# Substitutions in a nanobody directed at pyrimidine/purine nucleoside phosphorylase

The target was pyrimidine/purine nucleoside phosphorylase from *Leptonema illini*.

Target sequence: MEHFDNVRLVPKANIYDGGKCVSHTFYSEDWKKKTAGVMFPATHHFNTEEPERMDVIEGQCRVRLAGETDWKEYQKGEFFDVPGHSSFDIEIIETMHYICHFG

Starting nanobody, numbered sequentially along the chain: QVQLQESGGGLVQAGGSLKLSCTASGLTSTILSRGWFRQIARKKREFVASIHVSDGITNYLDSVKGRFIISRDDAKNTLYLQMNSLKPEDTAVYYCAALDVYDENGHNKSRIYWGQGTQVTVSS

Structure prediction before any mutation:
Amino acid sequence: MEHFDNVRLVPKANIYDGGKCVSHTFYSEDWKKKTAGVMFPATHHFNTEEPERMDVIEGQCRVRLAGETDWKEYQKGEFFDVPGHSSFDIEIIETMHYICHFG
Amino acid sequence: QVQLQESGGGLVQAGGSLKLSCTASGLTSTILSRGWFRQIARKKREFVASIHVSDGITNYLDSVKGRFIISRDDAKNTLYLQMNSLKPEDTAVYYCAALDVYDENGHNKSRIYWGQGTQVTVSS
Repeated sequence: MEHFDNVRLVPKANIYDGGKCVSHTFYSEDWKKKTAGVMFPATHHFNTEEPERMDVIEGQCRVRLAGETDWKEYQKGEFFDVPGHSSFDIEIIETMHYICHFG
Repeated sequence: QVQLQESGGGLVQAGGSLKLSCTASGLTSTILSRGWFRQIARKKREFVASIHVSDGITNYLDSVKGRFIISRDDAKNTLYLQMNSLKPEDTAVYYCAALDVYDENGHNKSRIYWGQGTQVTVSS
């Protein structure tokens, strides 16, 4: 995994689902929005405004996008894309570390 | 409300210099960074340089490193871009920008404020 240099990190964390998903927002050198986060074992539902790419850094999950009936599994080194103005369900099988890219 | 106004653009020969200014009003305490972007004809707006409000750390587009210098005068709410060793490839509309990051109902939200732009034309 590449690291991020010279980012603008927002100290206040984003906390979802009672602490089962926690992330920090940061902005890359060119002001692109990203989050670095952890999702613990649970099933989560998220809505999107901008398109998102979720890079799986560690762990394992399965994802079902809005309008789909089947779940797809993802693990370390894989990624999935979610359209903007949409949603997805995600089940965390092993605690997942991730990077989310917005836009 | 935040307003940004650029000045200092113009026509300059390759190898020459220009200094852009951006005056600001209405900046809030949630502005994290100020910067410059440019738009080359028929291309997307691209990042050029930024400076962090709190600690003054600067970032530059690789192709302008060593030639462009971002600076600020906090007392005048003015941001500058000193552009040296200009190349025809630097021809663009330059926009002053401010990155606002704020909390809304427990969520981190962001917004970029933009100026109107100033034309820089570098002739060969």

All structures and binding effects described here are computed predictions, and none has been checked by experiment.

## H107→R

With H107→R in CDR3, the nanobody was expected to bind about as well as the starting design, which remained the running best. Histidine had only grazed the target's Y16, and arginine found no lasting partner, so little was at stake.

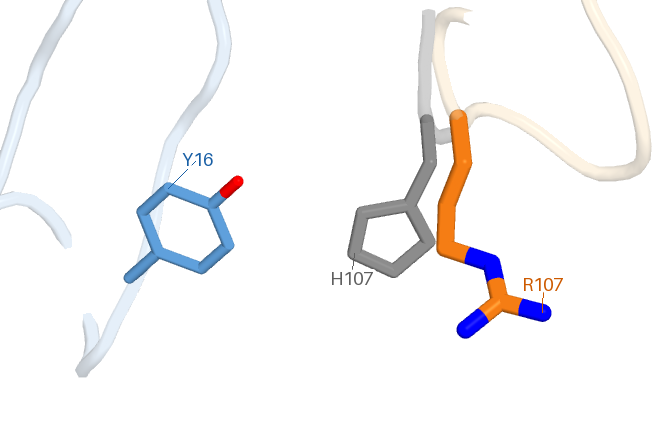
H107→R near the target's Y16, with the old side chain gray, the new one orange and target residues blue. Each close-up shows one of several predicted models, with close polar atoms joined by dashes; the discussion ignores those that don't recur across predictions.

## S110→D

The CDR3 mutant S110→D was expected to be a weaker binder and was set aside. Serine had rested against the target's Y27 and hydrogen-bonded to it. The mutant could not be placed reliably on the target, leaving the effect of the added charge unclear.

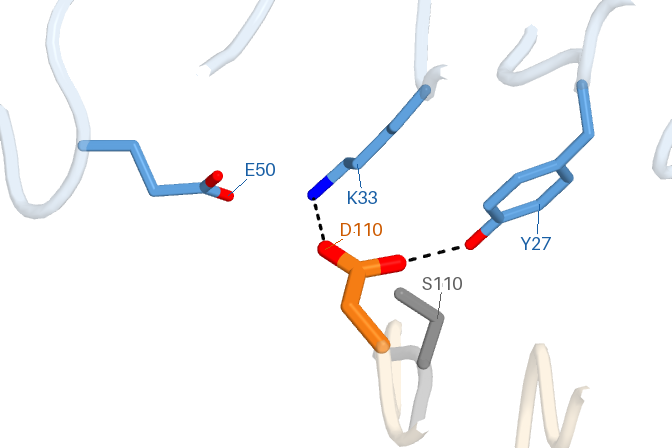
S110→D with the target's Y27, K33 and E50.

## D55→E

D55→E in CDR2 left predicted binding essentially unchanged and was not kept. Aspartate had hardly reached the target's R8, whereas the longer glutamate formed a salt bridge with it. However, the binder's S54 lost its hydrogen bond to R8, and its N108 lost one to the backbone of target K12, perhaps cancelling the gain.

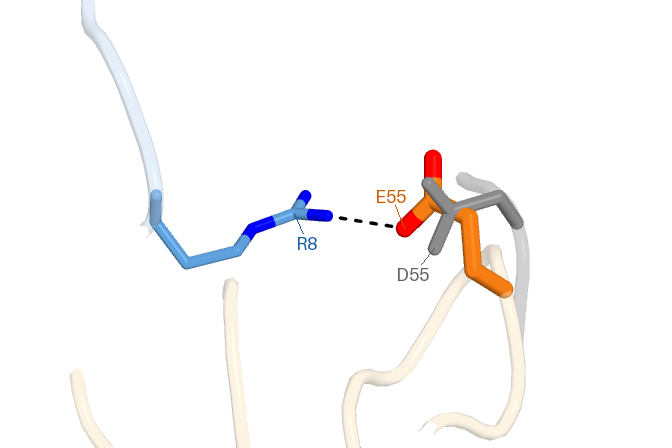
D55→E beside the target's R8.

## K109→R

No appreciable change in binding was expected from K109→R in CDR3, and lysine stayed. Both positively charged side chains merely brushed the target's Y27. The binder's N108 lost its hydrogen bond to the backbone of target K12, without evident cost.

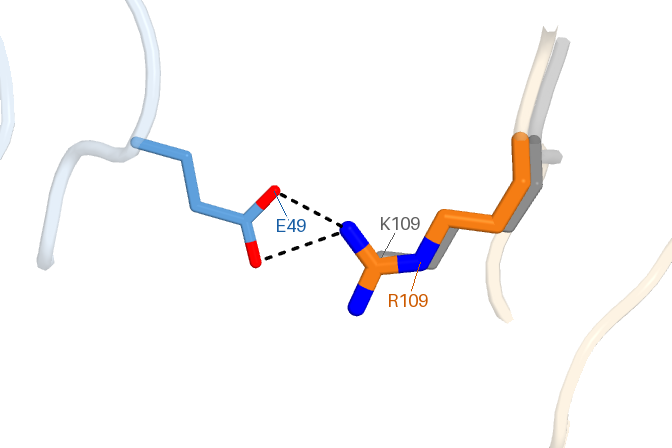
K109→R with the target's E49.

## G35→N

G35→N in CDR1 was expected to give a much weaker binder and was discarded. Glycine had made marginal contact with the target's W31, and the mutant yielded no dependable model of the complex. A side chain here may have crowded the space around the tryptophan, which binder residues S33, F37, S50, A97, L99 and I112 surrounded.

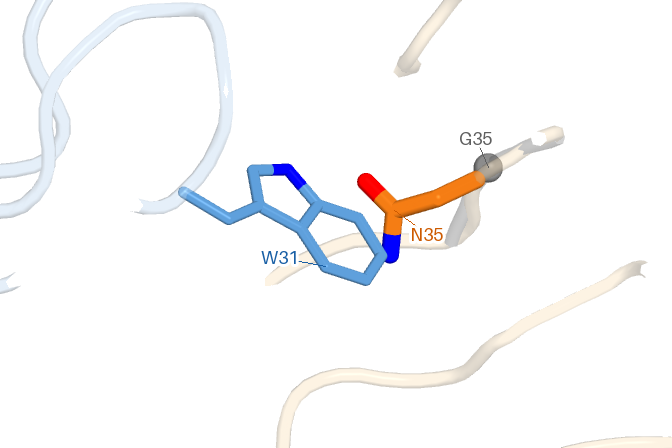
G35→N near the target's W31, with the mutant laid onto the earlier design's pose.

## G35→F/A97→I

The double mutant G35→F/A97→I, spanning CDR1 and CDR3, was also expected to be a far weaker binder and was dropped. Glycine had skimmed the target's W31 and alanine had lain against it, but the mutant's placement was uncertain. The larger hydrophobic side chains may have overfilled the site, although their separate effects were unknown.

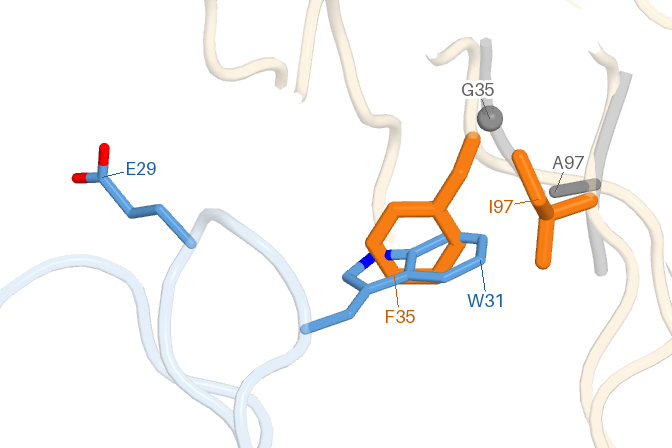
G35→F/A97→I near the target's E29 and W31, with the mutant laid onto the earlier design's pose.

## D103→Y

D103→Y in CDR3 was expected to make a stronger binder, and this mutant became the running best. Aspartate had formed a salt bridge with the target's K12. Tyrosine instead lay against that lysine and hydrogen-bonded to the backbone of target A13.

Elsewhere, the binder's G106 gained a backbone-to-backbone hydrogen bond with target I15, the backbone of binder N108 bonded to target N14, and binder L32 met target Y27. An aromatic ring can cover a lysine's hydrocarbon stem, and this fit may have seated CDR3 better than an exposed ion pair had.

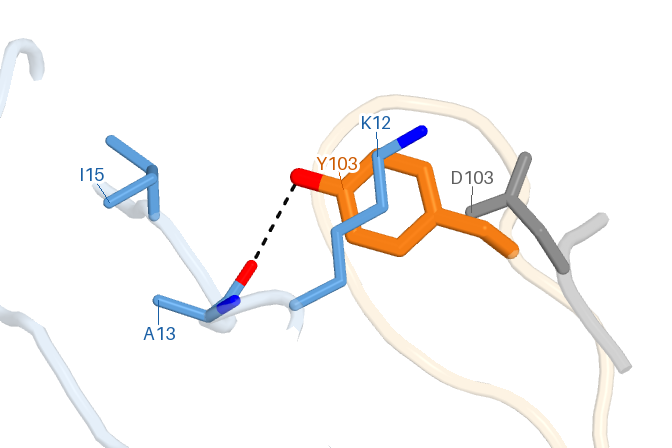
D103→Y with the target's K12, A13 and I15.

## Y103→R

Changing the same position again, Y103→R, gave a mutant expected to be a weaker binder, so tyrosine stayed. Arginine still lay against the target's K12 and hydrogen-bonded to the backbones of K12 and A13, but it brought a positive charge close to the lysine's own.

The binder's N108 gained a hydrogen bond and packing with target T25, while binder G106 and S110 lost their bonds to target I15 and Y27. Charge repulsion plausibly unsettled the loop.

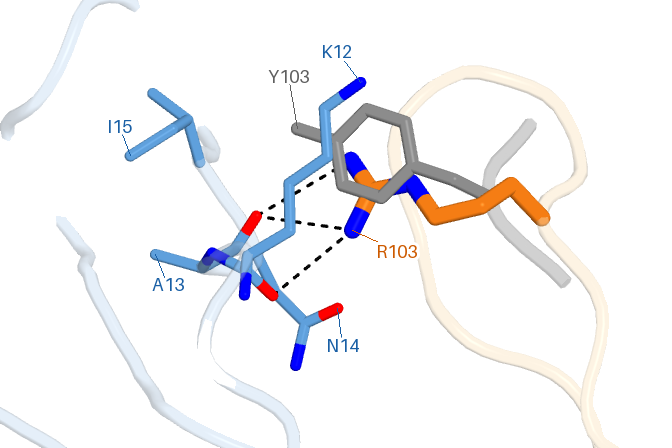
Y103→R with the target's K12, A13, N14 and I15.

## G35→N/H52→P

A much weaker binder was expected from G35→N/H52→P, in CDR1 and CDR2, and the pair was rejected. Unlike glycine, asparagine pressed against the target's W31 and hydrogen-bonded to the backbone of its E29. Proline kept histidine's packing against target R8 but lacked the hydrogen bond histidine made there in the running best. The binder's S110 also lost its bond to target Y27.

Neither substitution was isolated in this background, but every mutant with a side chain at position 35 had fared badly, even when it offered new contacts.

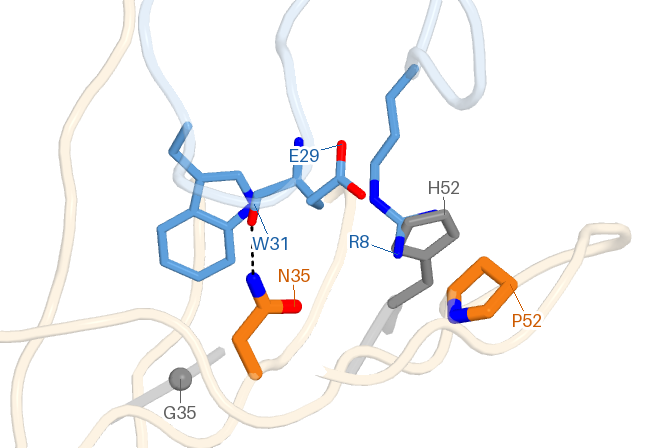
G35→N/H52→P with the target's R8, E29 and W31.

## S110→D

Introduced alongside Y103, S110→D was expected to yield a stronger binder and was carried into the running best. Aspartate preserved serine's hydrogen bond and packing with the target's Y27, and added packing and a salt bridge with the target's K33. This apparently outweighed the like charge of target E50 nearby.

The same substitution had been unfavorable in the starting design, and the backgrounds differed only at position 103. Tyrosine there may have positioned the loop so that the aspartate could pair with the lysine.

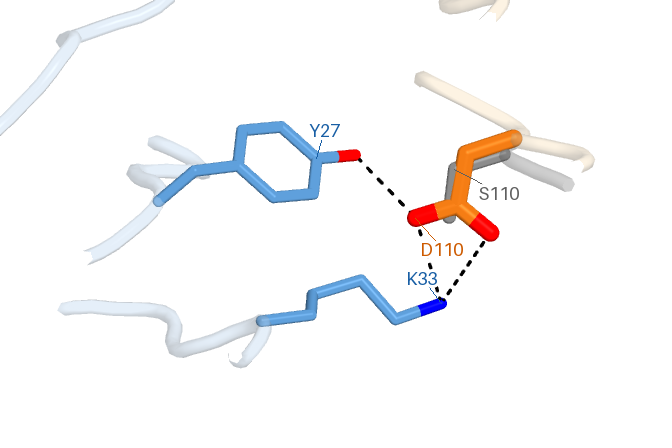
S110→D with the target's Y27 and K33.

## A98→K/N108→G

The CDR3 mutant A98→K/N108→G was expected to be a far weaker binder and went no further. Alanine had scarcely touched the target's W31, while asparagine had hydrogen-bonded to the backbone of target K12 and, through both side chain and backbone, to target N14. No trustworthy complex emerged for the mutant. Losing the asparagine's bonds, loosening the loop with glycine or adding a long, charged lysine could each have contributed.

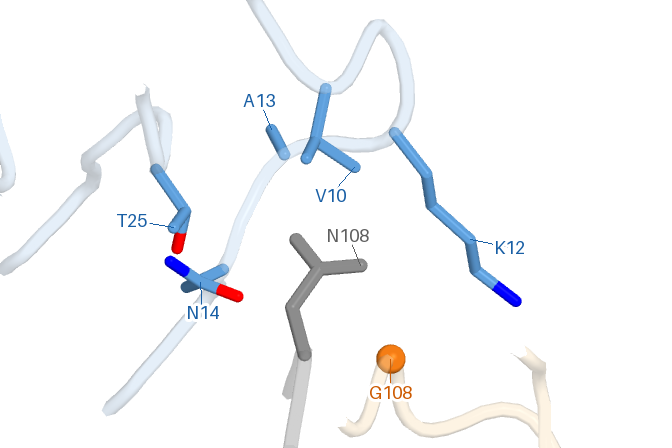
N108→G with the target's V10, K12, A13, N14 and T25.

## D55→N/N59→Y

D55→N/N59→Y in CDR2 was expected to produce a weaker binder and was not retained. In the running best, D55 formed a salt bridge with the target's R8, whereas neutral asparagine held no steady contact. Tyrosine at 59 lay against target E29, as its predecessor had. The binder's S33 gained a hydrogen bond to target W31, but framework residue F47 lost contact with target E29. The missing salt bridge was a plausible cause, though it was not tested separately.

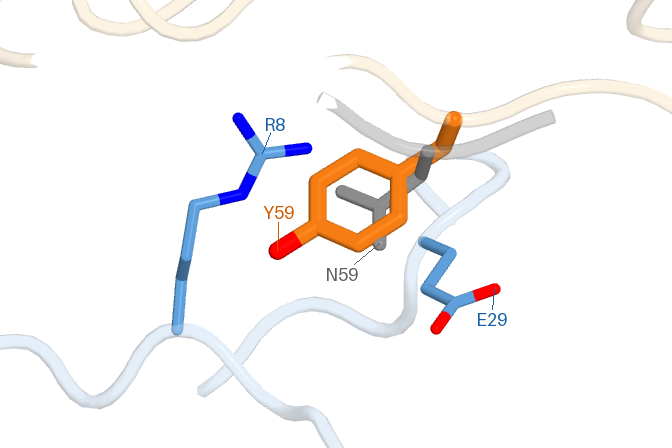
N59→Y with the target's R8 and E29.

## S33→A

The CDR1 mutant S33→A was expected to be an equally good binder, and the running best stood. Serine and alanine both sat against the target's W31, suggesting that the hydroxyl contributed little.

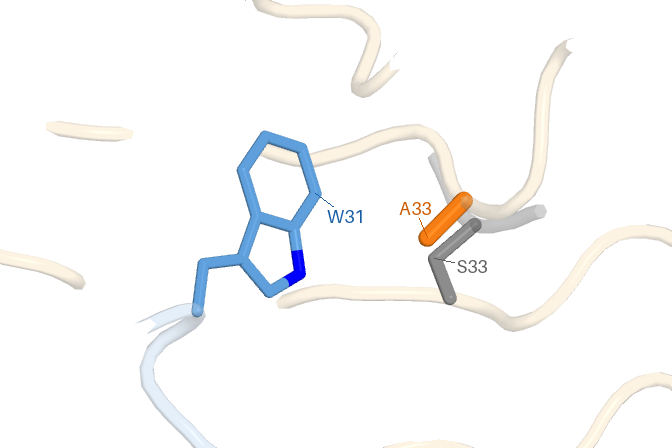
S33→A beside the target's W31.

## S33→A/H52→Y

Combining substitutions in CDR1 and CDR2, S33→A/H52→Y was expected to be a stronger binder, and both entered the running best. Alanine again preserved the contact with the target's W31. Tyrosine lay against target R8 without histidine's hydrogen bond.

Because S33→A alone had been neutral, the gain pointed to Y52, at least in the presence of A33. Its broader ring may have suited the arginine's flat, charged end, although the contacts alone did not explain the improvement.

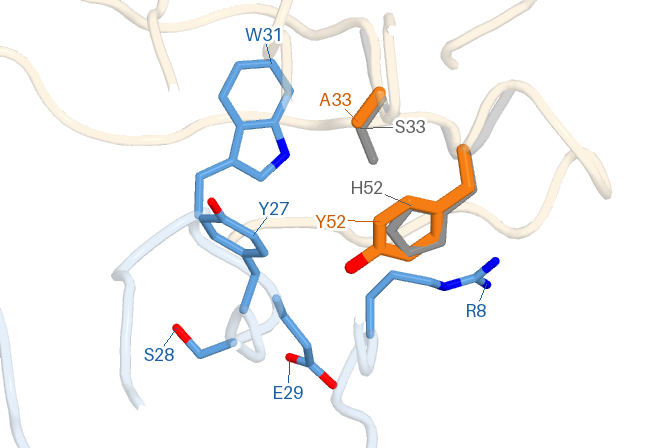
S33→A/H52→Y with the target's R8, Y27, S28, E29 and W31.

## H107→R

In this background, H107→R was expected to make neither a stronger nor a weaker binder, and histidine was retained. It now rested against the target's N14 and Y16, while arginine met only Y16. The contact with N14 therefore seemed dispensable.

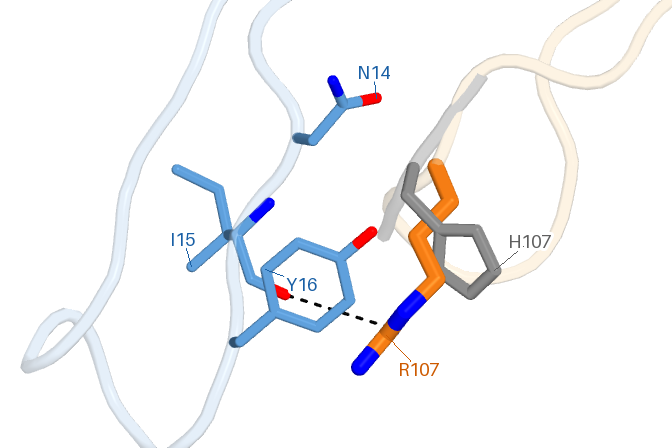
H107→R with the target's N14, I15 and Y16.

## V101→Y

With V101→Y in CDR3, the nanobody was expected to be a much weaker binder, and valine stayed. Valine had fitted against the target's Y27, but tyrosine lay against target V10 instead. New packing between binder N108 and target N14 did not compensate. The ring was probably too large for the space beside Y27.

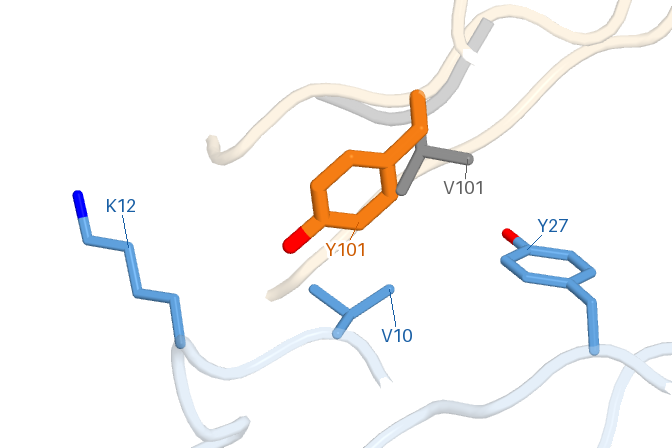
V101→Y with the target's V10, K12 and Y27.

## S50→Y/N59→Q

The CDR2 pair S50→Y/N59→Q was expected to give a weaker binder and was left behind. Tyrosine, like serine, contacted the target's W31. Glutamine kept the hydrogen bond that N59 now made to target N6, but lost the packing against target E29. Either that loss or extra bulk beside W31 could have been responsible.

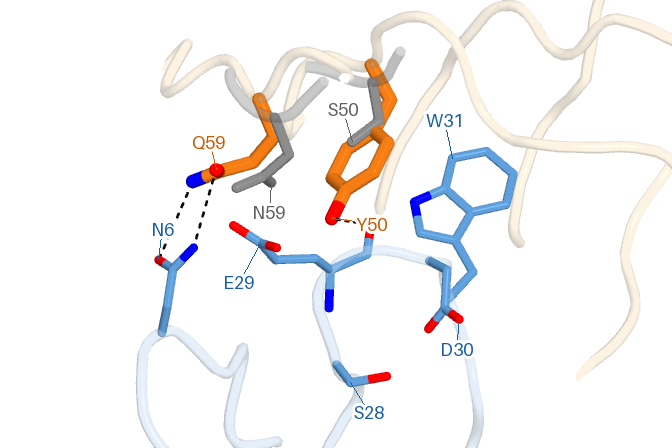
S50→Y/N59→Q with the target's N6, S28, E29, D30 and W31.

## R34→I

Predicted binding held steady with R34→I in CDR1, and the substitution was not adopted. Both side chains made only glancing contact with the target's W31, which probably explained why charge and shape mattered so little.

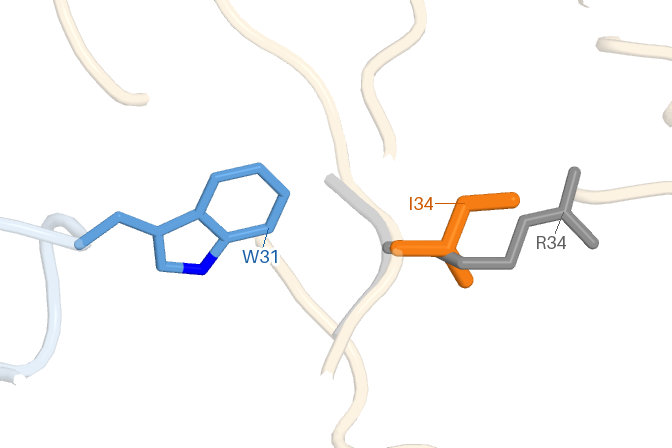
R34→I near the target's W31.

## The final design and the target's preferences

The best design overall carried S33→A/H52→Y/D103→Y/S110→D. It was expected to be a much stronger binder than the starting nanobody, and its interface was modeled with confidence.

Final sequence: QVQLQESGGGLVQAGGSLKLSCTASGLTSTILARGWFRQIARKKREFVASIYVSDGITNYLDSVKGRFIISRDDAKNTLYLQMNSLKPEDTAVYYCAALDVYYENGHNKDRIYWGQGTQVTVSS

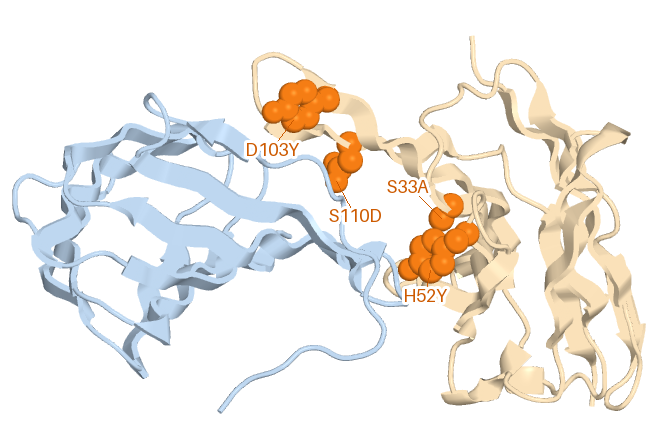
The whole final complex, with the target pale blue, the binder pale orange and side chains that differ from the start as orange spheres.

Around the target's W31, the predictions favored a hydrophobic lining from binder F37, L99 and I112, with small residues at 33, 50 and 97 and glycine at 35. At the target's Y27, they favored compact V101, accompanied by binder L32 and L99. An aspartate at binder position 110 bonded to Y27 and paired with the target's K33, but helped only once Y103 was present.

Along the target's K12 to Y16, the preferred arrangement was an uncharged aromatic residue at binder position 103, with hydrogen bonds from binder G106 and N108. At the target's R8, it was an aromatic ring at 52 and an acidic side chain at 55. The binder's N59 and F47 completed the interface at target N6, E29 and D30.

The predictions argued against a side chain at binder position 35, added bulk around the target's W31, a large ring at binder position 101 and a positive charge at 103. The substitutions tried at binder positions 34, 107 and 109 made little difference.